A nanobody for the B5 domain of phenylalanine-tRNA ligase

The surface our binder covers is mostly helical, with some adjoining loops, and it mixes charged side chains with nonpolar ones. It belongs to the B5 domain of the phenylalanine-tRNA ligase beta subunit from Thermosynechococcus vestitus.

The target sequence: PLERTLTLRLEQVHRLLGAVVSEAEDSDEPAYLDPETVEELLSRLGFHLSRQETLEDELVVWSVTVPPYRFRDIEREVDLIEEIARLYGYDRFEE

The starting binder, a nanobody of 113 residues: DVQLQASGGGSVQAGGSLRLSCVASQNVDTFMITGWYRQVPGSQRERVALIINDFKDYAGSVEGRFTISRDNAKNSIYLQMNNLKPEDSAVYYCRALYGQYYWGQGTQVTVSS

Structure prediction before any mutation:
Amino acid sequence: PLERTLTLRLEQVHRLLGAVVSEAEDSDEPAYLDPETVEELLSRLGFHLSRQETLEDELVVWSVTVPPYRFRDIEREVDLIEEIARLYGYDRFEE
Amino acid sequence: DVQLQASGGGSVQAGGSLRLSCVASQNVDTFMITGWYRQVPGSQRERVALIINDFKDYAGSVEGRFTISRDNAKNSIYLQMNNLKPEDSAVYYCRALYGQYYWGQGTQVTVSS
Repeated sequence: PLERTLTLRLEQVHRLLGAVVSEAEDSDEPAYLDPETVEELLSRLGFHLSRQETLEDELVVWSVTVPPYRFRDIEREVDLIEEIARLYGYDRFEE
Repeated sequence: DVQLQASGGGSVQAGGSLRLSCVASQNVDTFMITGWYRQVPGSQRERVALIINDFKDYAGSVEGRFTISRDNAKNSIYLQMNNLKPEDSAVYYCRALYGQYYWGQGTQVTVSS
């Protein structure tokens, strides 16, 4: 194929990777990766992300274009999530 | 540095089972990502199974036959392989992410028809 497009759901990023360490230590509520951070991280790796239209404002879903040189290792949503975890840094997530 | 030692490979007839073990030099709960990969000579390594935190994922070719798991008490990551097929023959490697990726040495699995 000339091009591969995958669906990436922010809720899956949050579900698999969990909360991040908060800068504001005066809150007990967990913080999660925001969509702008996901976009920045993946764009640095050569992916092109465009947000899909959704009926709910808090529901963020992207169409992610995978460059051909990444076809062998980026086949599914979980592969993108692994890249996010790797680039963001494992020690920046809470348990 | 993290050290990983894979074992449990061997020869088995088609339809049989094997359990691979990967013993880590530290508590496996400290790894955000762990996985099993396999490689046939002349080919690239392919991911067979993956754990991200509590989420497990498998290659389509092994779905329903292989199970990845962790045992924190034994600092171990396992791959239970059931209903083995000749195409599962490969060298199997474990991998873990802790700041950077670390690989175990390979363990050979040979499935005869």

Residues are numbered sequentially along each chain, without an antibody numbering scheme. Every structure and every effect on binding here comes from computation, and none has been measured. Each variant is built on the running best, which at first is the starting design.

Q: The starting design has no reliable pose, so its contacts are unknown. In what direction, if any, would I33L in CDR1, F55I in CDR2, and Y98A and G99E in CDR3 move predicted binding?

A: Downward. The variant cannot be placed reliably either, so no contacts explain the loss. We keep the start.

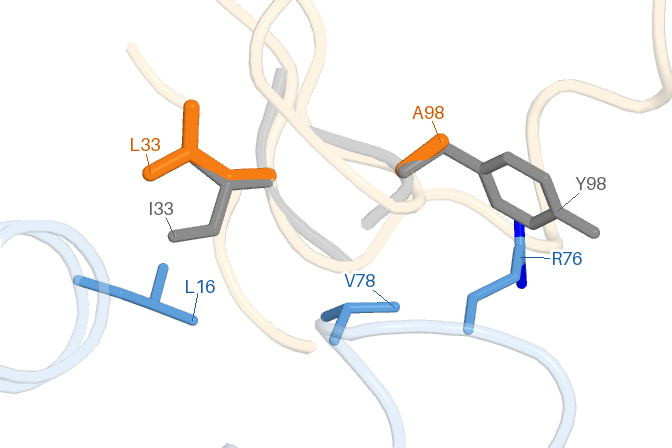
I33L and Y98A near target L16, R76 and V78, with the old binder laid onto the new pose, old side chains gray, new ones orange and target residues blue. The close-ups each come from a single predicted structure, whose polar contacts are dashed; the description keeps to bonds found in a majority of the models.

Q: Still without known contacts, what's the likely effect of T30S and M32L in CDR1 together with N53G in CDR2?

A: Likely a loss in binding. The pose remains uncertain, and so does the cause.

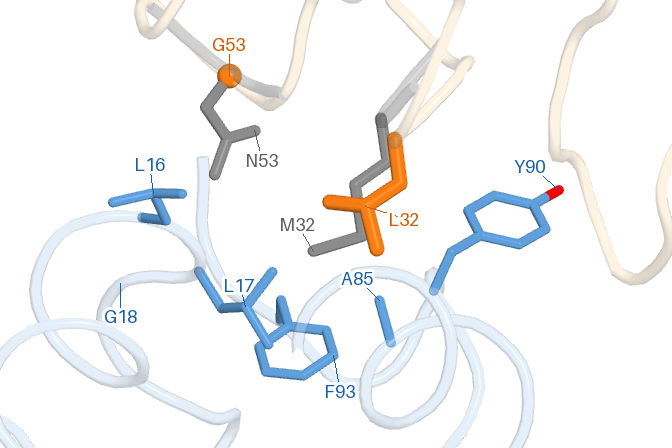
M32L and N53G with target L16, L17, G18, A85, Y90 and F93.

Q: With N53M and F55I, which put two aliphatic side chains into the starting CDR2, does the binder become less sticky toward the target?

A: Yes, it is predicted to be less sticky. Again there is no dependable structure to interpret, and the start stands.

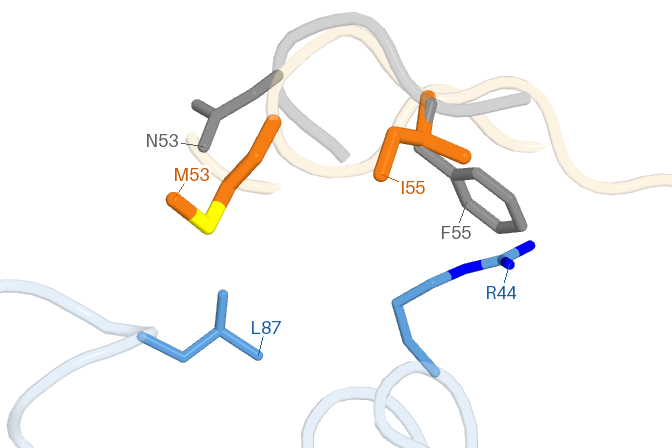
N53M and F55I with target R44 and L87, the old binder laid onto the new pose.

Q: D29S and F31K in CDR1 and Y98L in CDR3 replace an acid and two aromatic residues, all without known partners. Should this variant be considered a downgrade?

A: No, it is a predicted upgrade and becomes the running best. A credible pose appears, in which binder K31 hydrogen-bonds to the backbone of target Y90 and F93 and lies against target Y90 and E95. Binder S29 and L98 make no consistent contact. Lysine can donate hydrogen bonds that a phenylalanine ring cannot, so F31K is a plausible cause, though the three replacements are not separated.

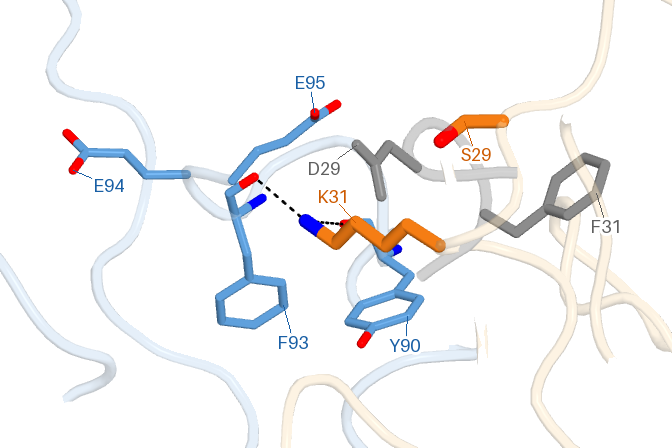
F31K and D29S with target Y90, F93, E94 and E95.

Q: Binder T34 in CDR1 hydrogen-bonds to target E82, and binder F55 rests on target L16 and V78. Relative to the running best, is the T34I, F55R variant a tighter or a looser binder?

A: Much looser, by prediction, and the pose becomes uncertain. Isoleucine lacks threonine's hydroxyl, and arginine brings a charge to a nonpolar patch. Either could be responsible.

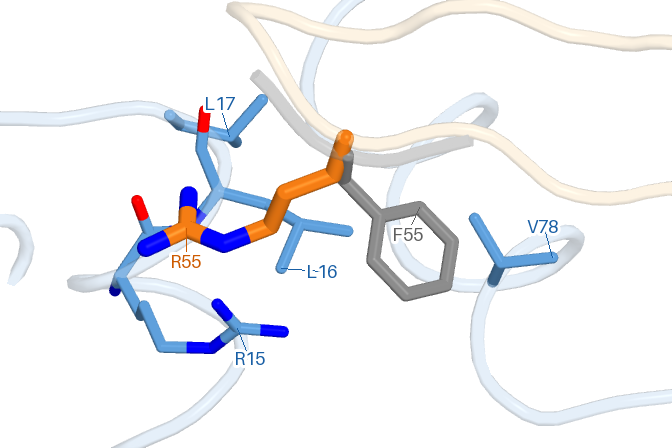
F55R with target R15, L16, L17 and V78, the variant laid onto the earlier design's pose.

Q: Binder N53 hydrogen-bonds to the backbone of target L16, and binder F55 covers target L16 and V78. In CDR3, R95 forms a salt bridge with target E82, and G99 grazes target R86. Do N53Y, F55S, R95F and G99E cost us anything?

A: Yes, a great deal of predicted binding is lost, along with any reliable pose. Giving up a salt bridge and a nonpolar contact together may explain it, but four replacements leave the blame unassigned.

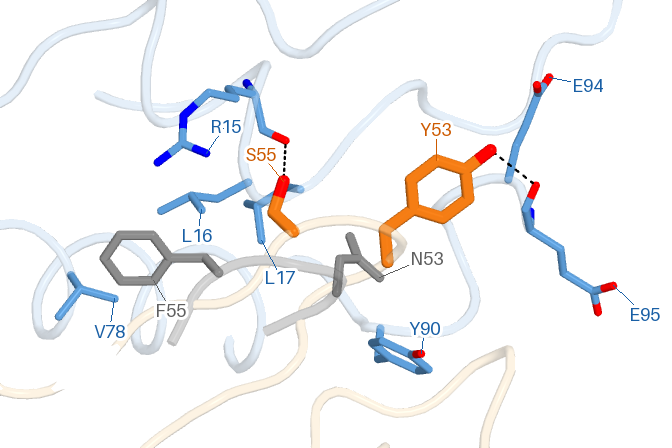
N53Y and F55S with target R15, L16, L17, V78, Y90, E94 and E95.

Q: Binder N53 still bonds to the backbone of target L16, and binder G99 still grazes target R86. In what direction, if any, would N53K and G99R move predicted binding?

A: Upward, and both are carried forward. Binder K53 trades the hydrogen bond for packing against target L16, while binder R99 lies against target D91 and forms a salt bridge with it. That charge pair may drive the gain, but other contacts shift too. Binder I33 and Y101 engage target E82 as binder T34 lets go, binder D57 meets target V78, and binder M32 stops packing against target Y90 and D91.

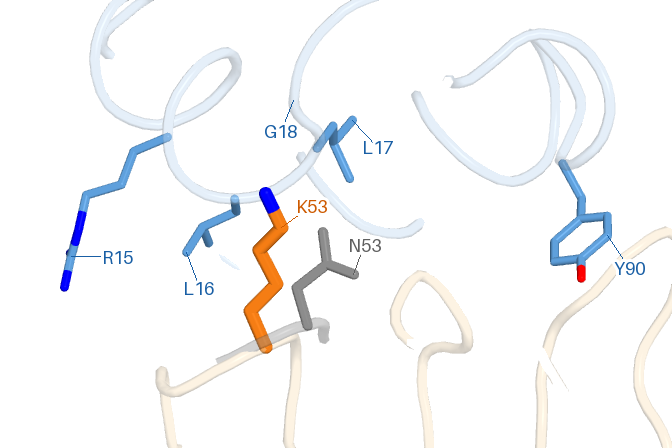
N53K with target R15, L16, L17, G18 and Y90.

Q: In CDR3, R95 pairs with target E82, and L97 leans on target R86. What's the likely effect of R95Y and L97Y?

A: Likely a large loss in binding. The binder can no longer be placed with confidence. Tyrosine cannot replace the positive charge facing target E82, and two rings may fit poorly here.

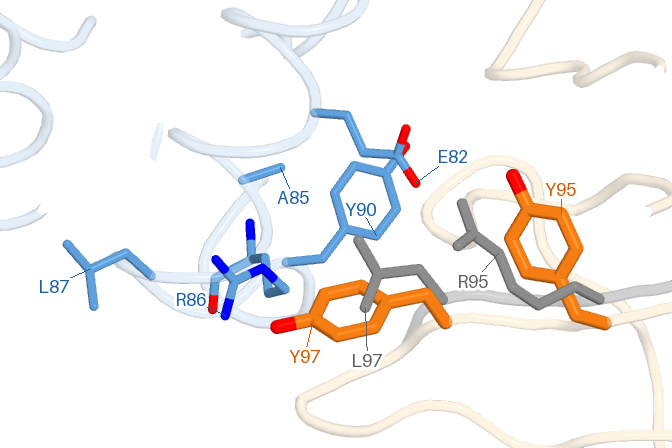
L97Y and R95Y with target E82, A85, R86, L87 and Y90.

Q: Binder R95 has its salt bridge to target E82, and binder L98 now sits against target Y90. With R95K and L98Y, does the binder become less sticky?

A: Yes, far less sticky in the prediction. Binder K95 keeps the salt bridge, while Y98 only brushes target Y90. Poorer packing at binder position 98 is one possible reason, although lysine may also be an imperfect substitute for arginine's broad, flat charged group.

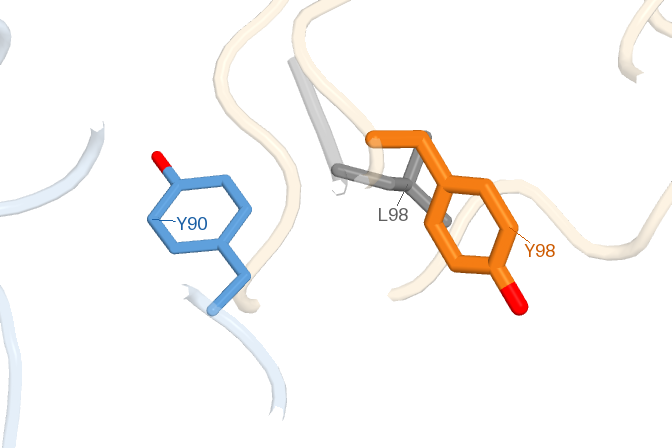
L98Y with target Y90.

Q: Binder K31 bonds to and packs against target Y90 and F93, and Y58 in CDR2 skims target R76. Binder L97 and L98 rest on target R86 and Y90, respectively. Should the K31S, Y58K, L97K, L98V variant be considered a downgrade?

A: Yes, a severe predicted downgrade, with no trustworthy pose. Serine is probably too short for lysine's backbone bonds, and binder K97 might repel target R86. Neither idea is tested alone.

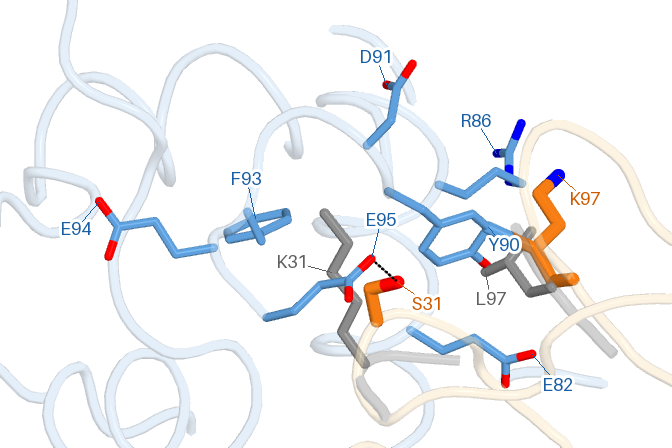
K31S and L97K with target E82, R86, Y90, D91, F93, E94 and E95.

Q: Binder L98 contacts target Y90, and binder R99 pairs with target D91. Relative to the running best, is the L98Y, R99G variant tighter or looser?

A: Far looser, as computed. Binder Y98 does pack against target Y90 this time, but the salt bridge to target D91 is gone, and G99 hardly reaches the target. Binder K31 loses its bond to the backbone of target Y90 while gaining contact with target E95. The missing arginine is a natural suspect, yet both variants carrying L98Y fare badly, so tyrosine may share the blame.

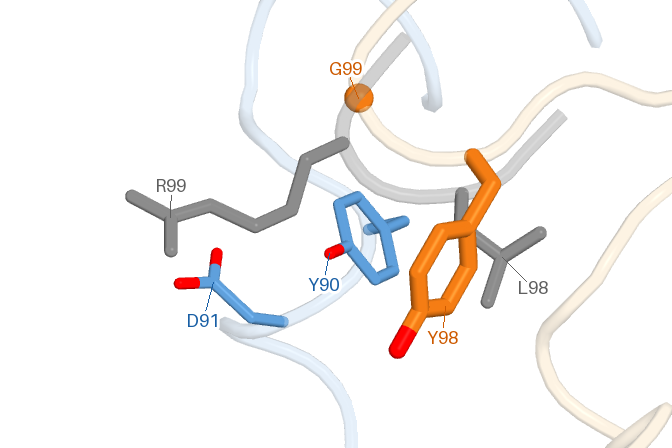
R99G and L98Y with target Y90 and D91.

Q: Binder F55 covers target L16 and V78, and binder L98 lies on target Y90. Do F55Y and L98I cost us anything?

A: No, they gain predicted binding and give us a new running best. Binder Y55 keeps both nonpolar contacts. Binder I98 packs against target D91, and its backbone hydrogen-bonds to that of target Y90, which suggests a small repositioning of CDR3. Several other packing contacts appear, although binder Y101 loses its bond to target E82. We cannot divide the credit between the two replacements.

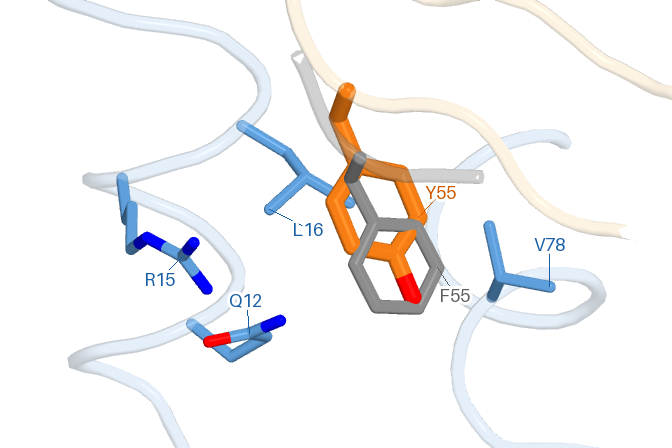
F55Y with target Q12, R15, L16 and V78.

Q: In CDR2, L50 touches target V78, Y55 covers target L16 and V78, and A59 has no regular partner. In CDR3, Y101 hydrogen-bonds to target E83 and rests on target R86. In what direction, if any, would L50F, Y55H, A59V and Y101N move predicted binding?

A: Sharply downward, and the pose becomes unreliable. Two tyrosines give way to smaller polar residues, which probably pack less well, and phenylalanine may crowd target V78.

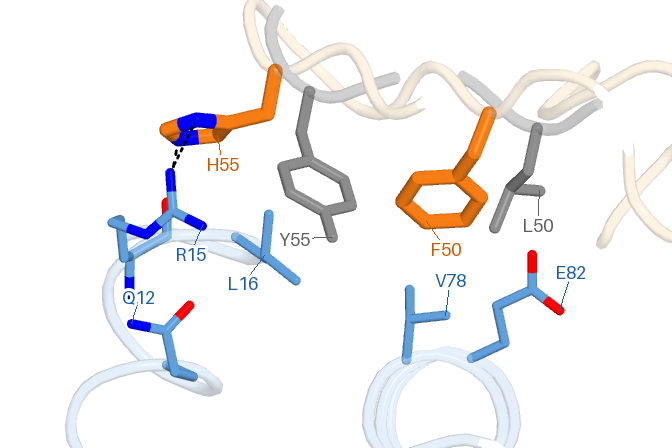
Y55H and L50F with target Q12, R15, L16, V78 and E82.

Q: Binder T30 makes no lasting contact, while D57 in CDR2 forms a salt bridge with target R76. What's the likely effect of T30S and D57A?

A: Likely a large loss in binding, with no dependable pose left. Alanine cannot pair with target R76, so D57A looks the likelier cause.

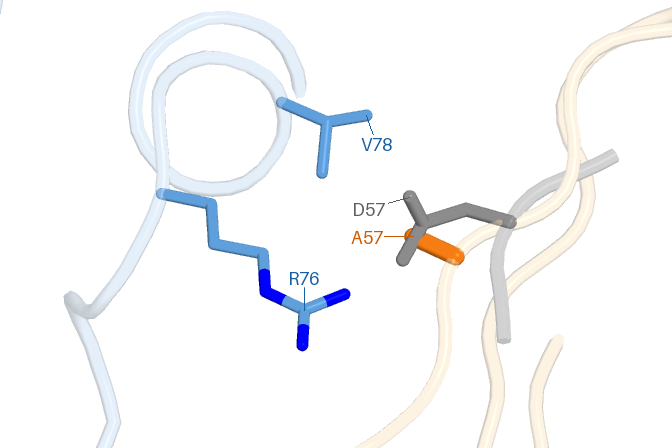
D57A with target R76 and V78.

Q: Binder T30 and A59 lack steady partners, and M32 just reaches target Y90. Binder I98 has its backbone bond to target Y90 and touches target D91. With T30S, M32A, A59P and I98L, does the binder become less sticky?

A: No, it is predicted to be stickier, and all four are kept. Binder S30 still has no steady partner, while A32 and P59 only graze target Y90 and R76, respectively. Binder L98 gives up the backbone bond and packs against target Y90.

The benefit may be indirect. Binder R99 gains packing against target Y90 and D91 and escapes the like charge of target R92, and binder Y101 regains its bond to target E82. T30S is tolerated here, which strengthens the suspicion against D57A.

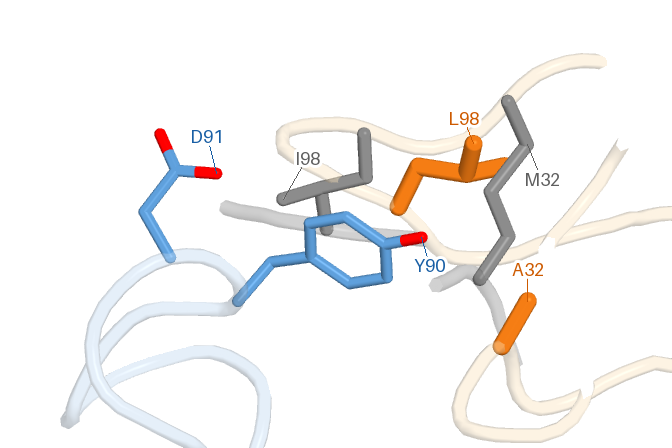
I98L and M32A with target Y90 and D91.

Q: Binder Y55 lies across target L16 and V78, and binder L98 is back against target Y90. Relative to the running best, is the Y55N, L98I variant tighter or looser?

A: Much looser by prediction, with an uncertain pose. Isoleucine at binder position 98 has already served in a running best, so the likelier problem is the small, polar asparagine where a ring had covered two nonpolar side chains.

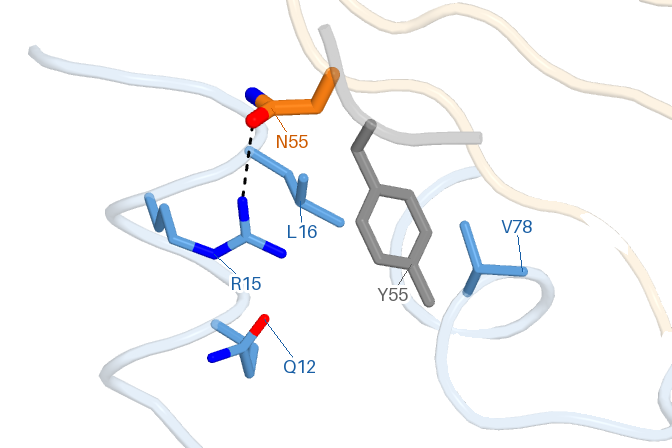
Y55N with target Q12, R15, L16 and V78.

The overall best is therefore the T30S, M32A, A59P, I98L variant. It differs from the start by D29S, T30S, F31K, M32A, N53K, F55Y, A59P, Y98L and G99R. It has a confidently modelled interface and is predicted to bind far better than the start.

Its sequence: DVQLQASGGGSVQAGGSLRLSCVASQNVSSKAITGWYRQVPGSQRERVALIIKDYKDYPGSVEGRFTISRDNAKNSIYLQMNNLKPEDSAVYYCRALLRQYYWGQGTQVTVSS

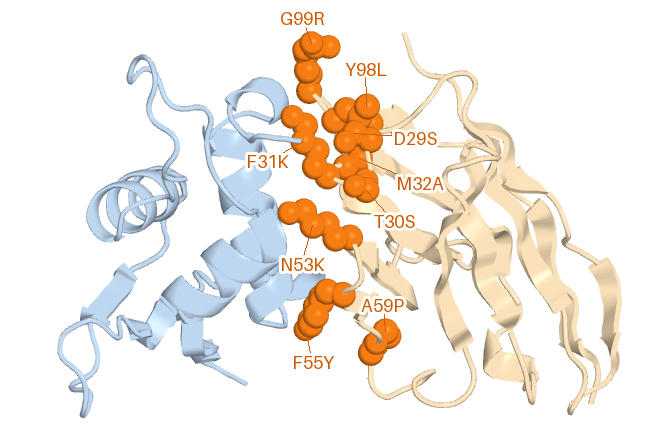
The whole final complex, with the target pale blue, the binder pale orange and the side chains that differ from the start as orange spheres.

What does this target want from a binder? Replacements always come in groups here, so each preference is an inference. The predictions favor complementary charges: binder R95 against target E82, binder R99 against target D91, and binder D57 against target R76. They also favor lysine at binder position 31, which reaches the backbone of target Y90 and F93 and, in the final model, pairs with target E95. Framework R47 adds salt bridges to target D79 and E82, though it is never varied.

Around these charges, the predictions favor tyrosine or phenylalanine at binder position 55 over target L16 and V78, leucine or isoleucine at binder position 98 beside target Y90, and binder L97 and Y101 against target R86. They disfavor variants that remove the salt bridges, shorten binder K31, put a smaller or charged residue at position 55, or place tyrosine at 98 or glutamate at 99.